Interviewer: The target is a NUDIX domain-containing protein from Clostridium.

Target sequence: MAKRRSKEVRVLSKLRARAIIPYEECILLIHRIREEQGAKLDYYVFPGGGVEDGENEEQCVIREVYEELGIDIKVCREIYRLRNNGEVEIFFLAEYIGGEIGTGNGAEFLCKDNGVYIPTIVPINKLKDIPLIDVVRDTLVSDLYRYKRFDCIKKREL

Starting minibinder: QRRFRTARRFRRFNDEMYEFMQYFYFQYRRALKSGDPAGAREVLEFAERVIAAFLEEYRELASEQ

A model of the two together, with the target as the first chain:
Amino acid sequence: MAKRRSKEVRVLSKLRARAIIPYEECILLIHRIREEQGAKLDYYVFPGGGVEDGENEEQCVIREVYEELGIDIKVCREIYRLRNNGEVEIFFLAEYIGGEIGTGNGAEFLCKDNGVYIPTIVPINKLKDIPLIDVVRDTLVSDLYRYKRFDCIKKREL
Amino acid sequence: QRRFRTARRFRRFNDEMYEFMQYFYFQYRRALKSGDPAGAREVLEFAERVIAAFLEEYRELASEQ
């Protein structure tokens, strides 16, 4: 007879962590492409996801980046915090320190019948032209224009 | 553990739904700001089809319990 579990496993994340990963004059993003009944999803996301039980925000973003991009990062600091519908999304500036971009091995990213997740290197000067979460994208573009370097961006609540 | 693996898959599904809703709202806002009510309607019709696909995926996840 199986023992009853003593606590509920949460299925809804209240906290998400994302990475802003500079690479030369570019940023590493995930390009999401999915076709459904003549409709095409075509958008970009910062690598990351929901914080799981047993990890903190930095551990989460390191794990997600490894799964999605196949790379190791050093988390530098939080630069943006977004509150959305009672949920919090933290954006860390992170440094690419190893691994080969595009070698992620999350099964769900490689094997979906009607969708793909594509690691993508996007030039900073093209960010305004792609469908990426606008409040974060526009803030980042403005901050890079103002402060010139990622390591000079001031932390913001969005 | 089976409940743990299911919970992680539901979390991933919820993250994807979250990402889609942000994209959908972005496209809808662009159509409204452009003064394009037909375009806004097209975005809504597109979202309906995508949500149907998410519902199918949700049913698959739930059936693994």
């Amino acid at each position: 007879m199986a023992k009853r579990r003593s606590k509920e496993v949460r299925v809804l994340s209240k906290l998400r962590a994302r990475a802003i990963i500079p690479y030369e004059e570019c940023i590493l993003l995930i390009h999401r492409i999915r076709e459904e009944q003549g409709a095409k999803l075509d958008y970009y996301v910062f690598p990351g996801g929901g914080v799981e039980d047993g990890e903190n925000e930095e551990q989460c973003v390191i794990r997600e980046v490894y799964e999605e991009l196949g790379i190791d990062i050093k988390v530098c600091r939080e630069i943006y915090r977004l509150r959305n519908n009672g949920e919090v999304e933290i954006f860390f500036l992170a440094e690419y320190i190893g691994g080969e971009i595009g070698t992620g091995n999350g099964a769900e990213f490689l094997c979906k019948d009607n969708g793909v997740y594509i690691p993508t290197i996007v030039p900073i000067n093209k960010l305004k032209d792609i469908p990426l979460i606008d409040v974060v994208r526009d803030t980042l573009v403005s901050d890079l224009y103002r402060y010139k370097r990622f390591d000079c961006i001031k932390k913001r609540e969005l | 553990q089976r409940r743990f693996r299911t919970a992680r898959r539901f979390r991933r599904f919820n993250d994807e739904m979250y990402e889609f809703m942000q994209y959908f709202y972005f496209q809808y806002r662009r159509a409204l700001k452009s003064g394009d009510p037909a375009g806004a309607r097209e975005v809504l019709e597109f979202a309906e089809r995508v949500i149907a696909a998410f519902l199918e995926e949700y049913r698959e996840l739930a059936s693994e319990q």

Designer: Every structure and binding outcome here is computed, not measured.

Interviewer: What does E16D/Y18H do to the binder?

Designer: Predicted affinity rises. The starting design has no reliable placement on the target, but this one settles. In the first helix, D16 rests against target R34 and makes a backbone hydrogen bond to it, while H18 lies against target R16 and hydrogen-bonds to target E89. The edits share the credit, and both enter the running best.

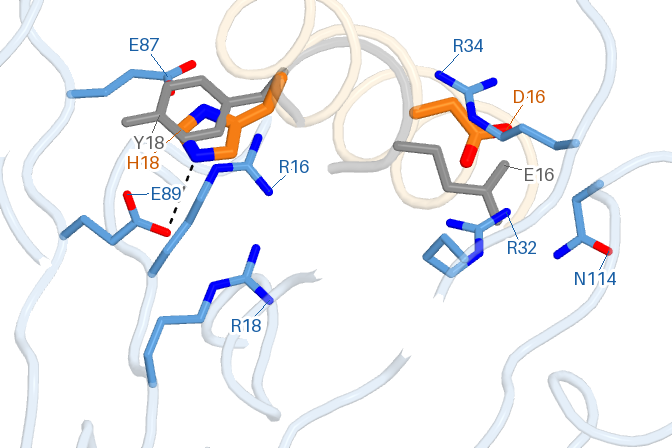
E16D/Y18H near target R16, R34 and E89, with old side chains gray, new ones orange and target residues blue. Only one of the repeated predictions is pictured each time, with dashes for its possible hydrogen bonds; the text goes by what most predictions agree on, which may be fewer bonds.

Interviewer: And A62E, in the second helix?

Designer: It is predicted to be very harmful, leaving no dependable binding pose. A62 has no lasting contact with the target, so the contacts don't explain this.

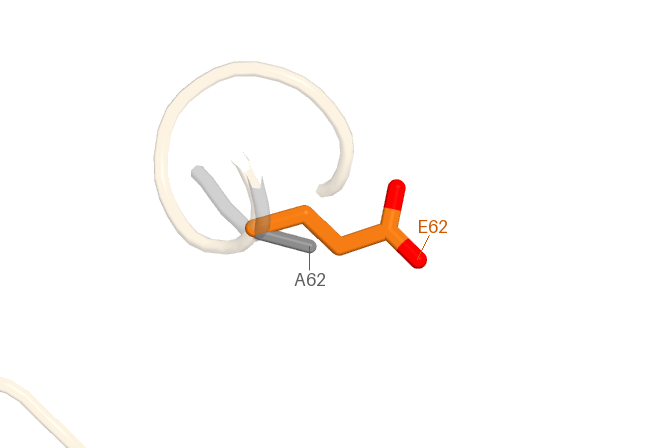
A62E, with no target residue near enough to draw.

Interviewer: How does D16F/F46R/R49P fare?

Designer: Predicted affinity falls sharply, and the placement becomes uncertain. Binder D16 sits against target R34, F46 against target A39 and L41, and R49 grazes target Q37. Removing an acid beside an arginine, charging a nonpolar contact or putting proline in a helix could each be responsible.

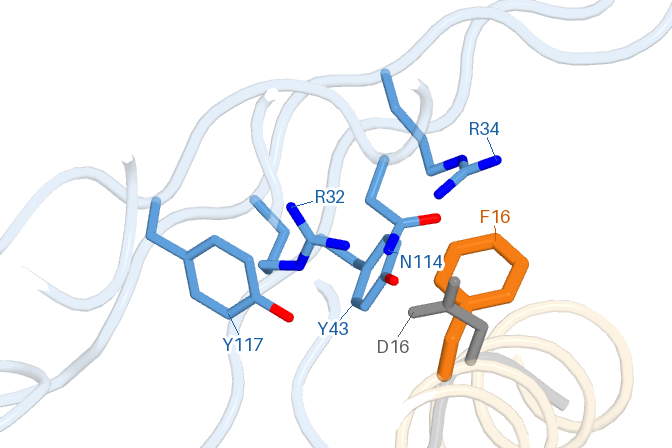
D16F beside target R32, R34 and Y43.

Interviewer: What about N14D/Y23F/F46T?

Designer: That set is predicted to be harmful, and the binder shifts. D14 trades a backbone hydrogen bond to target R16 for a salt bridge, and F23 adds target P131 to its contacts with L41 and Y43. But T46 only brushes target A39, where phenylalanine covers both A39 and L41. Lost nonpolar packing may contribute, though no edit is isolated.

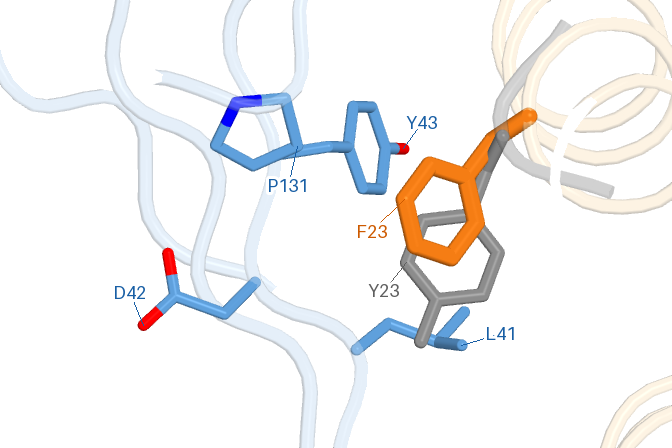
Y23F among target L41, Y43 and P131.

Interviewer: Suppose the edits are R11K/H18Y/Q22M.

Designer: Predicted affinity falls, and no pose can be trusted. In the running best, R11 forms a salt bridge with target E52, and H18 and Q22 both hydrogen-bond to target E89. Lysine keeps the charge, but methionine is a poor partner for an acid and tyrosine is bulkier than histidine, so the pairing with E89 may suffer.

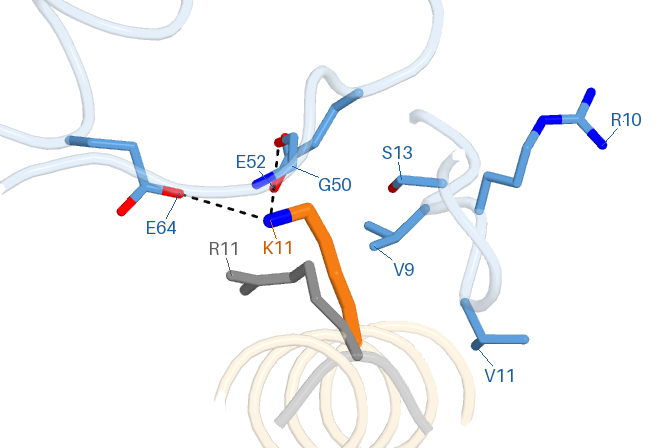
R11K near target G50, E52 and E64.

Interviewer: What happens with R11A/H18Q/E19I?

Designer: The design is predicted to be much weaker, with no settled pose. Binder E19 normally makes a salt bridge to target R32 and a hydrogen bond to target Y43, and isoleucine can make neither. Alanine also removes the charge facing target E52, and the histidine beside target E89 goes too, so the cause is ambiguous.

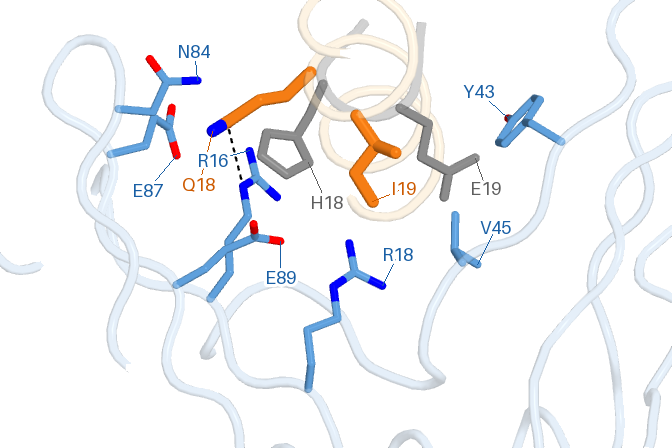
E19I and H18Q near target R16, R18, Y43 and E89.

Interviewer: And F20S by itself?

Designer: It is predicted to be helpful and joins the running best. F20 leans on target L41, whereas S20 hydrogen-bonds to target R34. Binder F24 takes up the contact with L41, and D15 gains a hydrogen bond to the backbone of target G50, although D16 loses its bond to R34. A small hydroxyl plausibly suits the arginine while a neighbour covers the leucine.

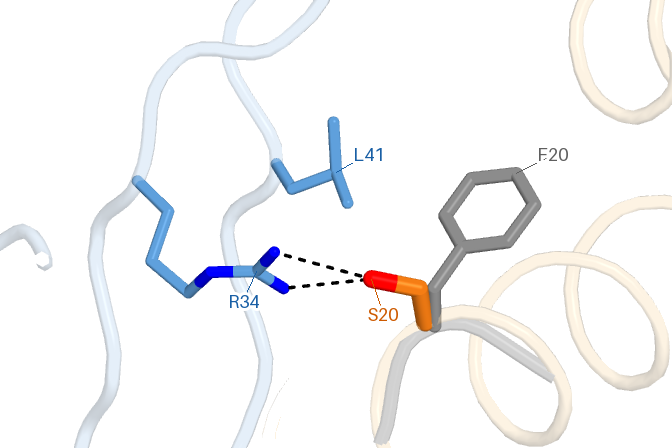
F20S beside target R34 and L41.

Interviewer: Where does E19K/Y23H/F54M lead?

Designer: To a steep fall in predicted affinity and an unresolved pose. Binder K19 puts a positive charge where glutamate pairs with target R32, a likely source of repulsion. The edits also replace Y23, which lies against target L41 and Y43, and F54, which only skims target R34 and E36. Their separate effects are unknown.

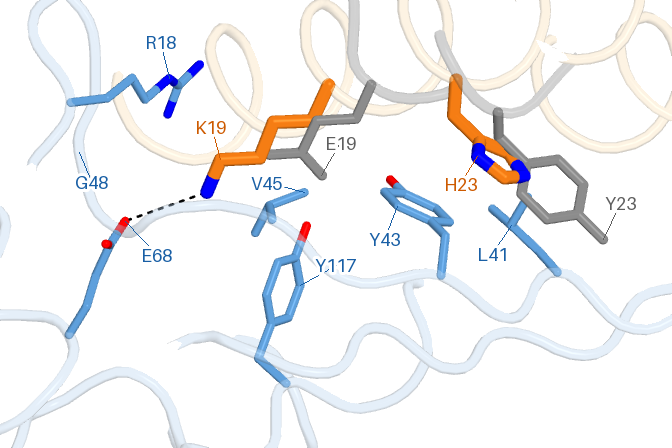
E19K and Y23H near target R18, L41, Y43 and V45.

Interviewer: How about E19N/R29D/F54Y?

Designer: These are predicted to be strongly harmful, again without a credible pose. Binder N19 is shorter than glutamate and has no charge to offer target R32, while R29D turns a salt-bridge partner of target D134 into another acid. Position 54 has little contact to lose. Every replacement of E19 so far accompanies a large loss, though always alongside other edits.

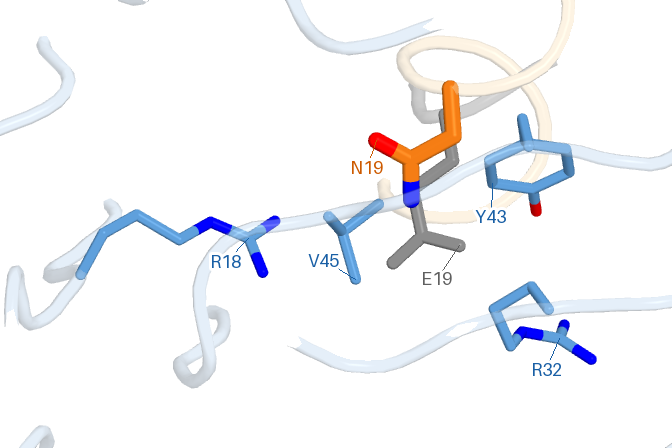
E19N beside target R18, R32, Y43 and V45.

Interviewer: What does N14D do alone?

Designer: Predicted affinity falls. Binder D14 keeps the backbone hydrogen bond to target R16 and adds a salt bridge, but it also lies near the like charge of target E87. Elsewhere, binder D15, Q22 and R29 lose polar links to target G50, E89 and D134, respectively. In this setting, those costs seem to outweigh the new charge pair.

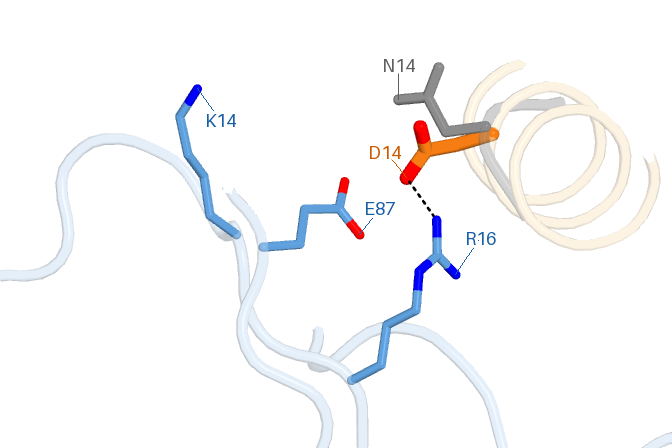
N14D among target K14, R16 and E87.

Interviewer: And R11Y/F54M/E57Q?

Designer: The trio is predicted to be helpful, and all three carry forward. Like the arginine, Y11 lies against target E52, but it also hydrogen-bonds to the backbone of target D53. M54 remains at the fringe of target R34 and E36, and Q57 now just reaches E36, where a neutral amide may be more welcome than an acid. Binder D16 regains its backbone bond to R34. No one edit can claim the gain.

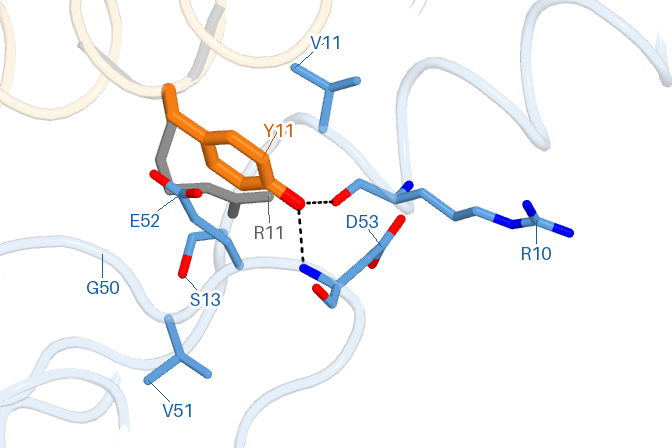
R11Y beside target G50, E52 and D53.

Interviewer: What comes of R8F/Y23F/Y58L?

Designer: A large fall in predicted affinity. Binder R8 forms salt bridges with target E52 and E67, while F8 finds no lasting partner. F23 keeps target Y43 but loses L41 and D42, and L58 gives up the tyrosine's contact with target L12. All three sites lose something, so any could contribute.

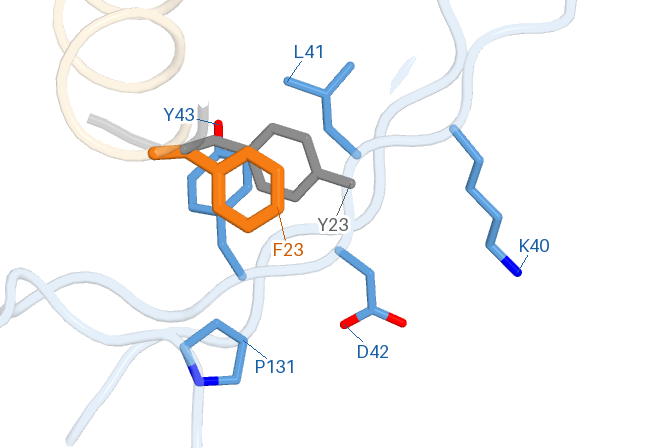
Y23F near target L41, D42 and Y43.

Interviewer: How does N14D/A62E compare with the running best?

Designer: Predicted affinity falls. Binder D14 swaps the backbone hydrogen bond to target R16 for a salt bridge, and E62, like the alanine, stays clear of the target. Binder Y23 leaves target L41, and R29 loses target D134. Both edits are also unfavorable singly in earlier designs.

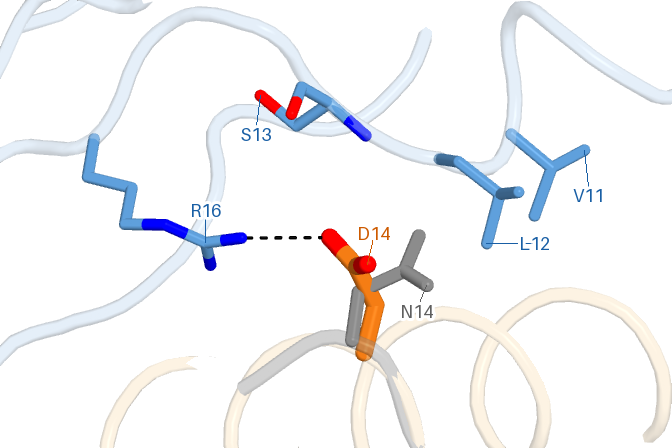
N14D near target L12, S13 and R16.

Interviewer: What about F26Q?

Designer: It is predicted to be harmful. F26 rests on target P131, whereas Q26 lies against target I133 and D134 and hydrogen-bonds to the D134 backbone. Meanwhile, binder N14 and D16 lose their backbone bonds to target R16 and R34. The local gain may come at the expense of fit further along the helix.

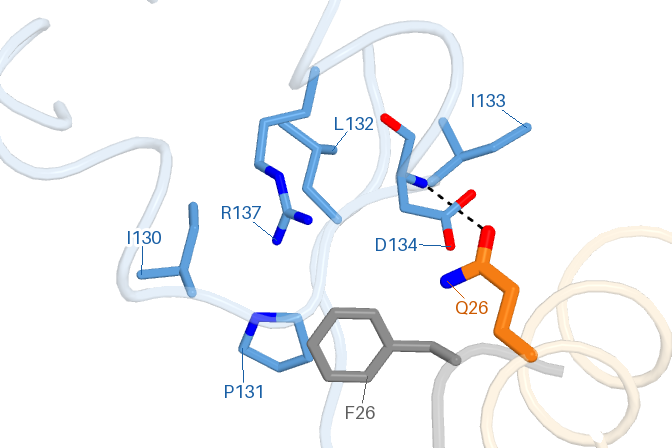
F26Q beside target P131, I133 and D134.

Interviewer: And N14D/F26Q/Q65L?

Designer: Predicted affinity falls, and the pose moves. Binder D14 forms salt bridges with target K14 and R16, and Q26 hydrogen-bonds to the backbone of target L132 and D134. Position 65, at the binder's tail, has no steady contact either way. Binder D16 comes away from target R34, which may offset the new bonds.

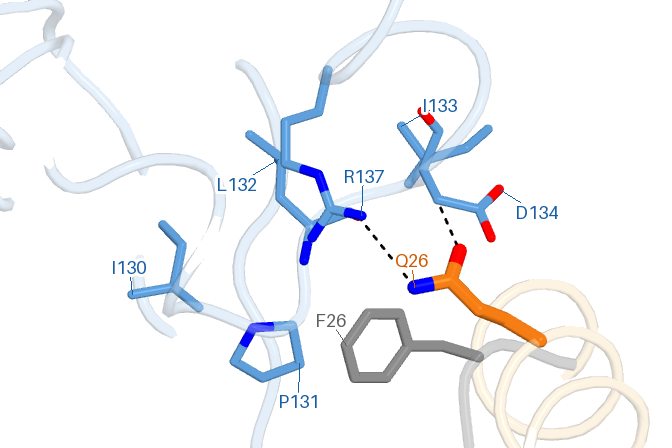
F26Q near target L132, I133 and D134.

Interviewer: What is the effect of D15N?

Designer: It is predicted to be harmless, but no better, so D15 stays. Asparagine turns the salt bridge with target R16 into a hydrogen bond and keeps the bond to the backbone of target G50. It also removes a negative charge near target E64, so lost attraction and relieved repulsion may cancel.

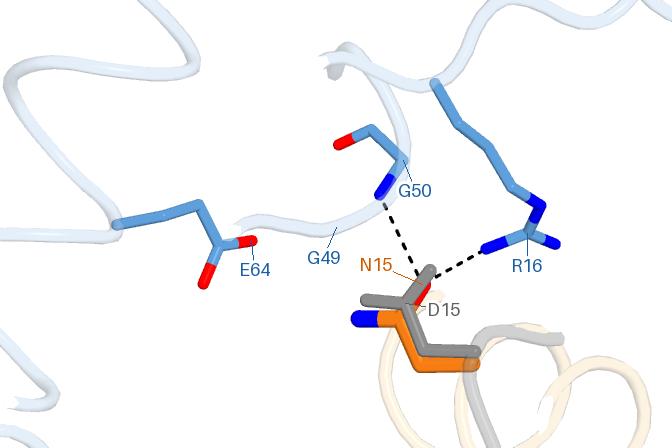
D15N among target R16, G49, G50 and E64.

Interviewer: How does N14D/F26Q/A53G fare?

Designer: Predicted affinity rises, and this becomes the running best. Binder D14 pairs with target K14 and R16, and Q26 exchanges target P131 for bonds to the L132 and D134 backbone. A53 presses on target Q37, while G53 only grazes E36 and Q37. Binder F46 gains target K40 and V50 gains L41, though Y23 and F24 leave L41 and H18 loses its bond to target E89.

Since N14D and F26Q are unfavorable singly and with Q65L, glycine may give the second helix room to settle so that they pay off. A53G never appears alone, so that remains an inference.

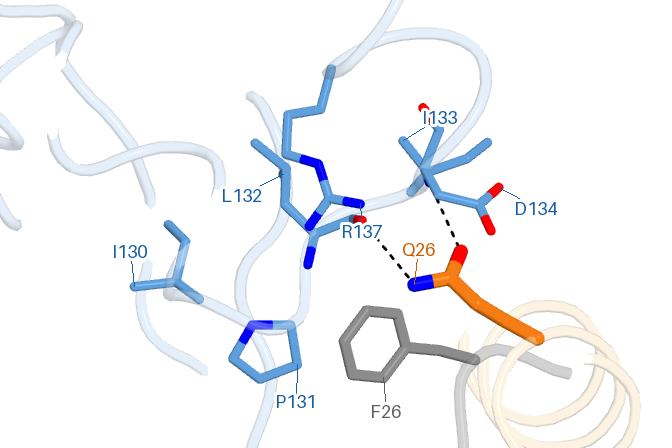
F26Q alongside target L132, I133 and D134.

Interviewer: And Y23F on its own?

Designer: It is predicted to be very harmful. Binder F23 keeps target Y43 and adds L41, yet S20 loses its hydrogen bond to target R34, D16 loses one to target N114, and M54 leaves target E36. Binder R30 gains a salt bridge to target D134 but nears R137. The tyrosine hydroxyl shows no hydrogen bond of its own, so the contacts don't fully explain the loss.

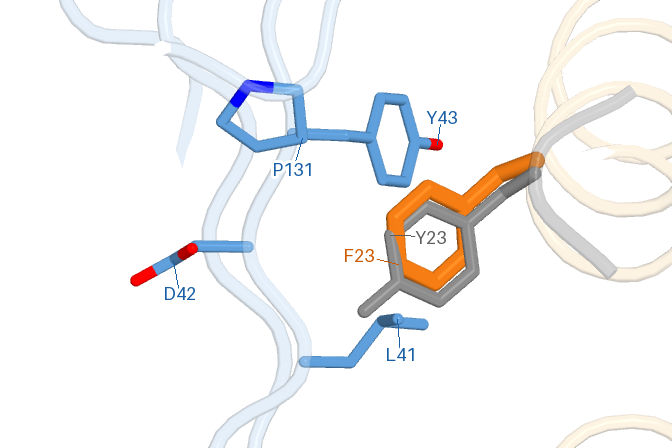
Y23F beside target L41, D42, Y43 and P131.

Interviewer: What happens with D15N/L44A/A62E?

Designer: Predicted affinity falls a long way. Binder N15 again hydrogen-bonds to target R16 and G50, an exchange that is neutral in an earlier design. Positions 44 and 62 have no steady target contact before or after. The interface explains little, and an effect on the binder's own fold is possible.

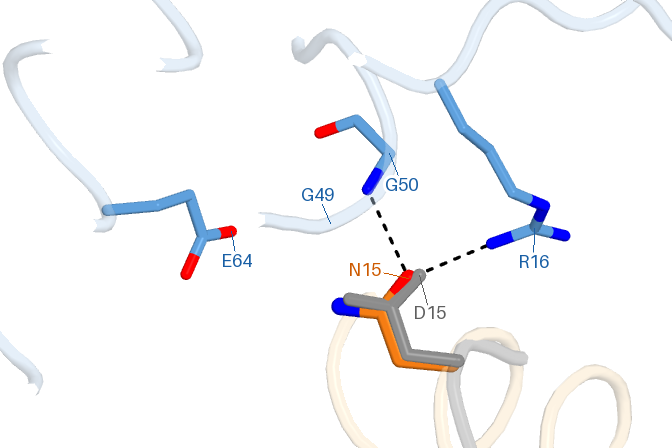
D15N near target R16, G49, G50 and E64.

Interviewer: Which design is best overall?

Designer: The one carrying R11Y/N14D/E16D/Y18H/F20S/F26Q/A53G/F54M/E57Q. Its predicted affinity is far above the starting design's, and its modelled interface is confident.

Final sequence: QRRFRTARRFYRFDDDMHESMQYFYQQYRRALKSGDPAGAREVLEFAERVIAGMLEQYRELASEQ

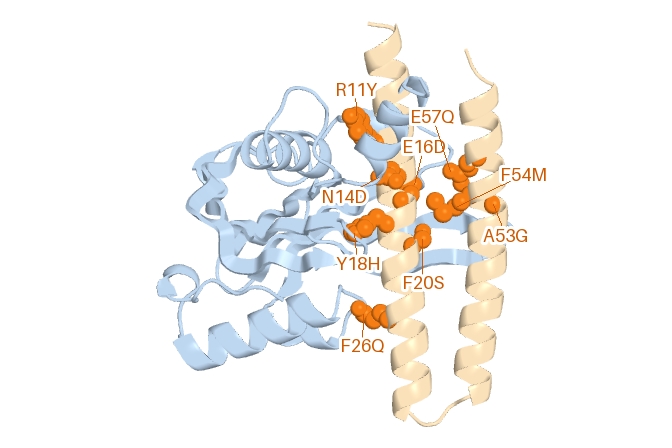
The whole final complex, with the target pale blue, the binder pale orange and side chains that differ from the start as orange spheres.

Interviewer: What does this target want from a binder?

Designer: The predictions favor a first helix that meets the target's basic residues with acids: binder D14 and D15 at target R16, D16 at R32 and R34, and E19 at R18 and R32. Position 15 can tolerate an amide, and the acid at 14 is favored only together with Q26 and G53. Binder R8 and Y11 face the target's acidic patch of E52, D53 and E67.

Further along, they favor H18 against target R16, a small hydroxyl at 20 for target R34, Q22 for target E89, tyrosine at 23 against target Y43 and, in that same combination with D14 and G53, glutamine at 26 for the target backbone around D134. On the second helix, nonpolar F46, V50 and M54 cover the target's stretch from E36 to L41, with Q57 bonding to E36.

They disfavor phenylalanine at 20 or 23, glutamate at 62 and, on evidence from combined edits only, replacing R8, E19 or F46. A new salt bridge or hydrogen bond can still lower predicted affinity when contacts elsewhere give way.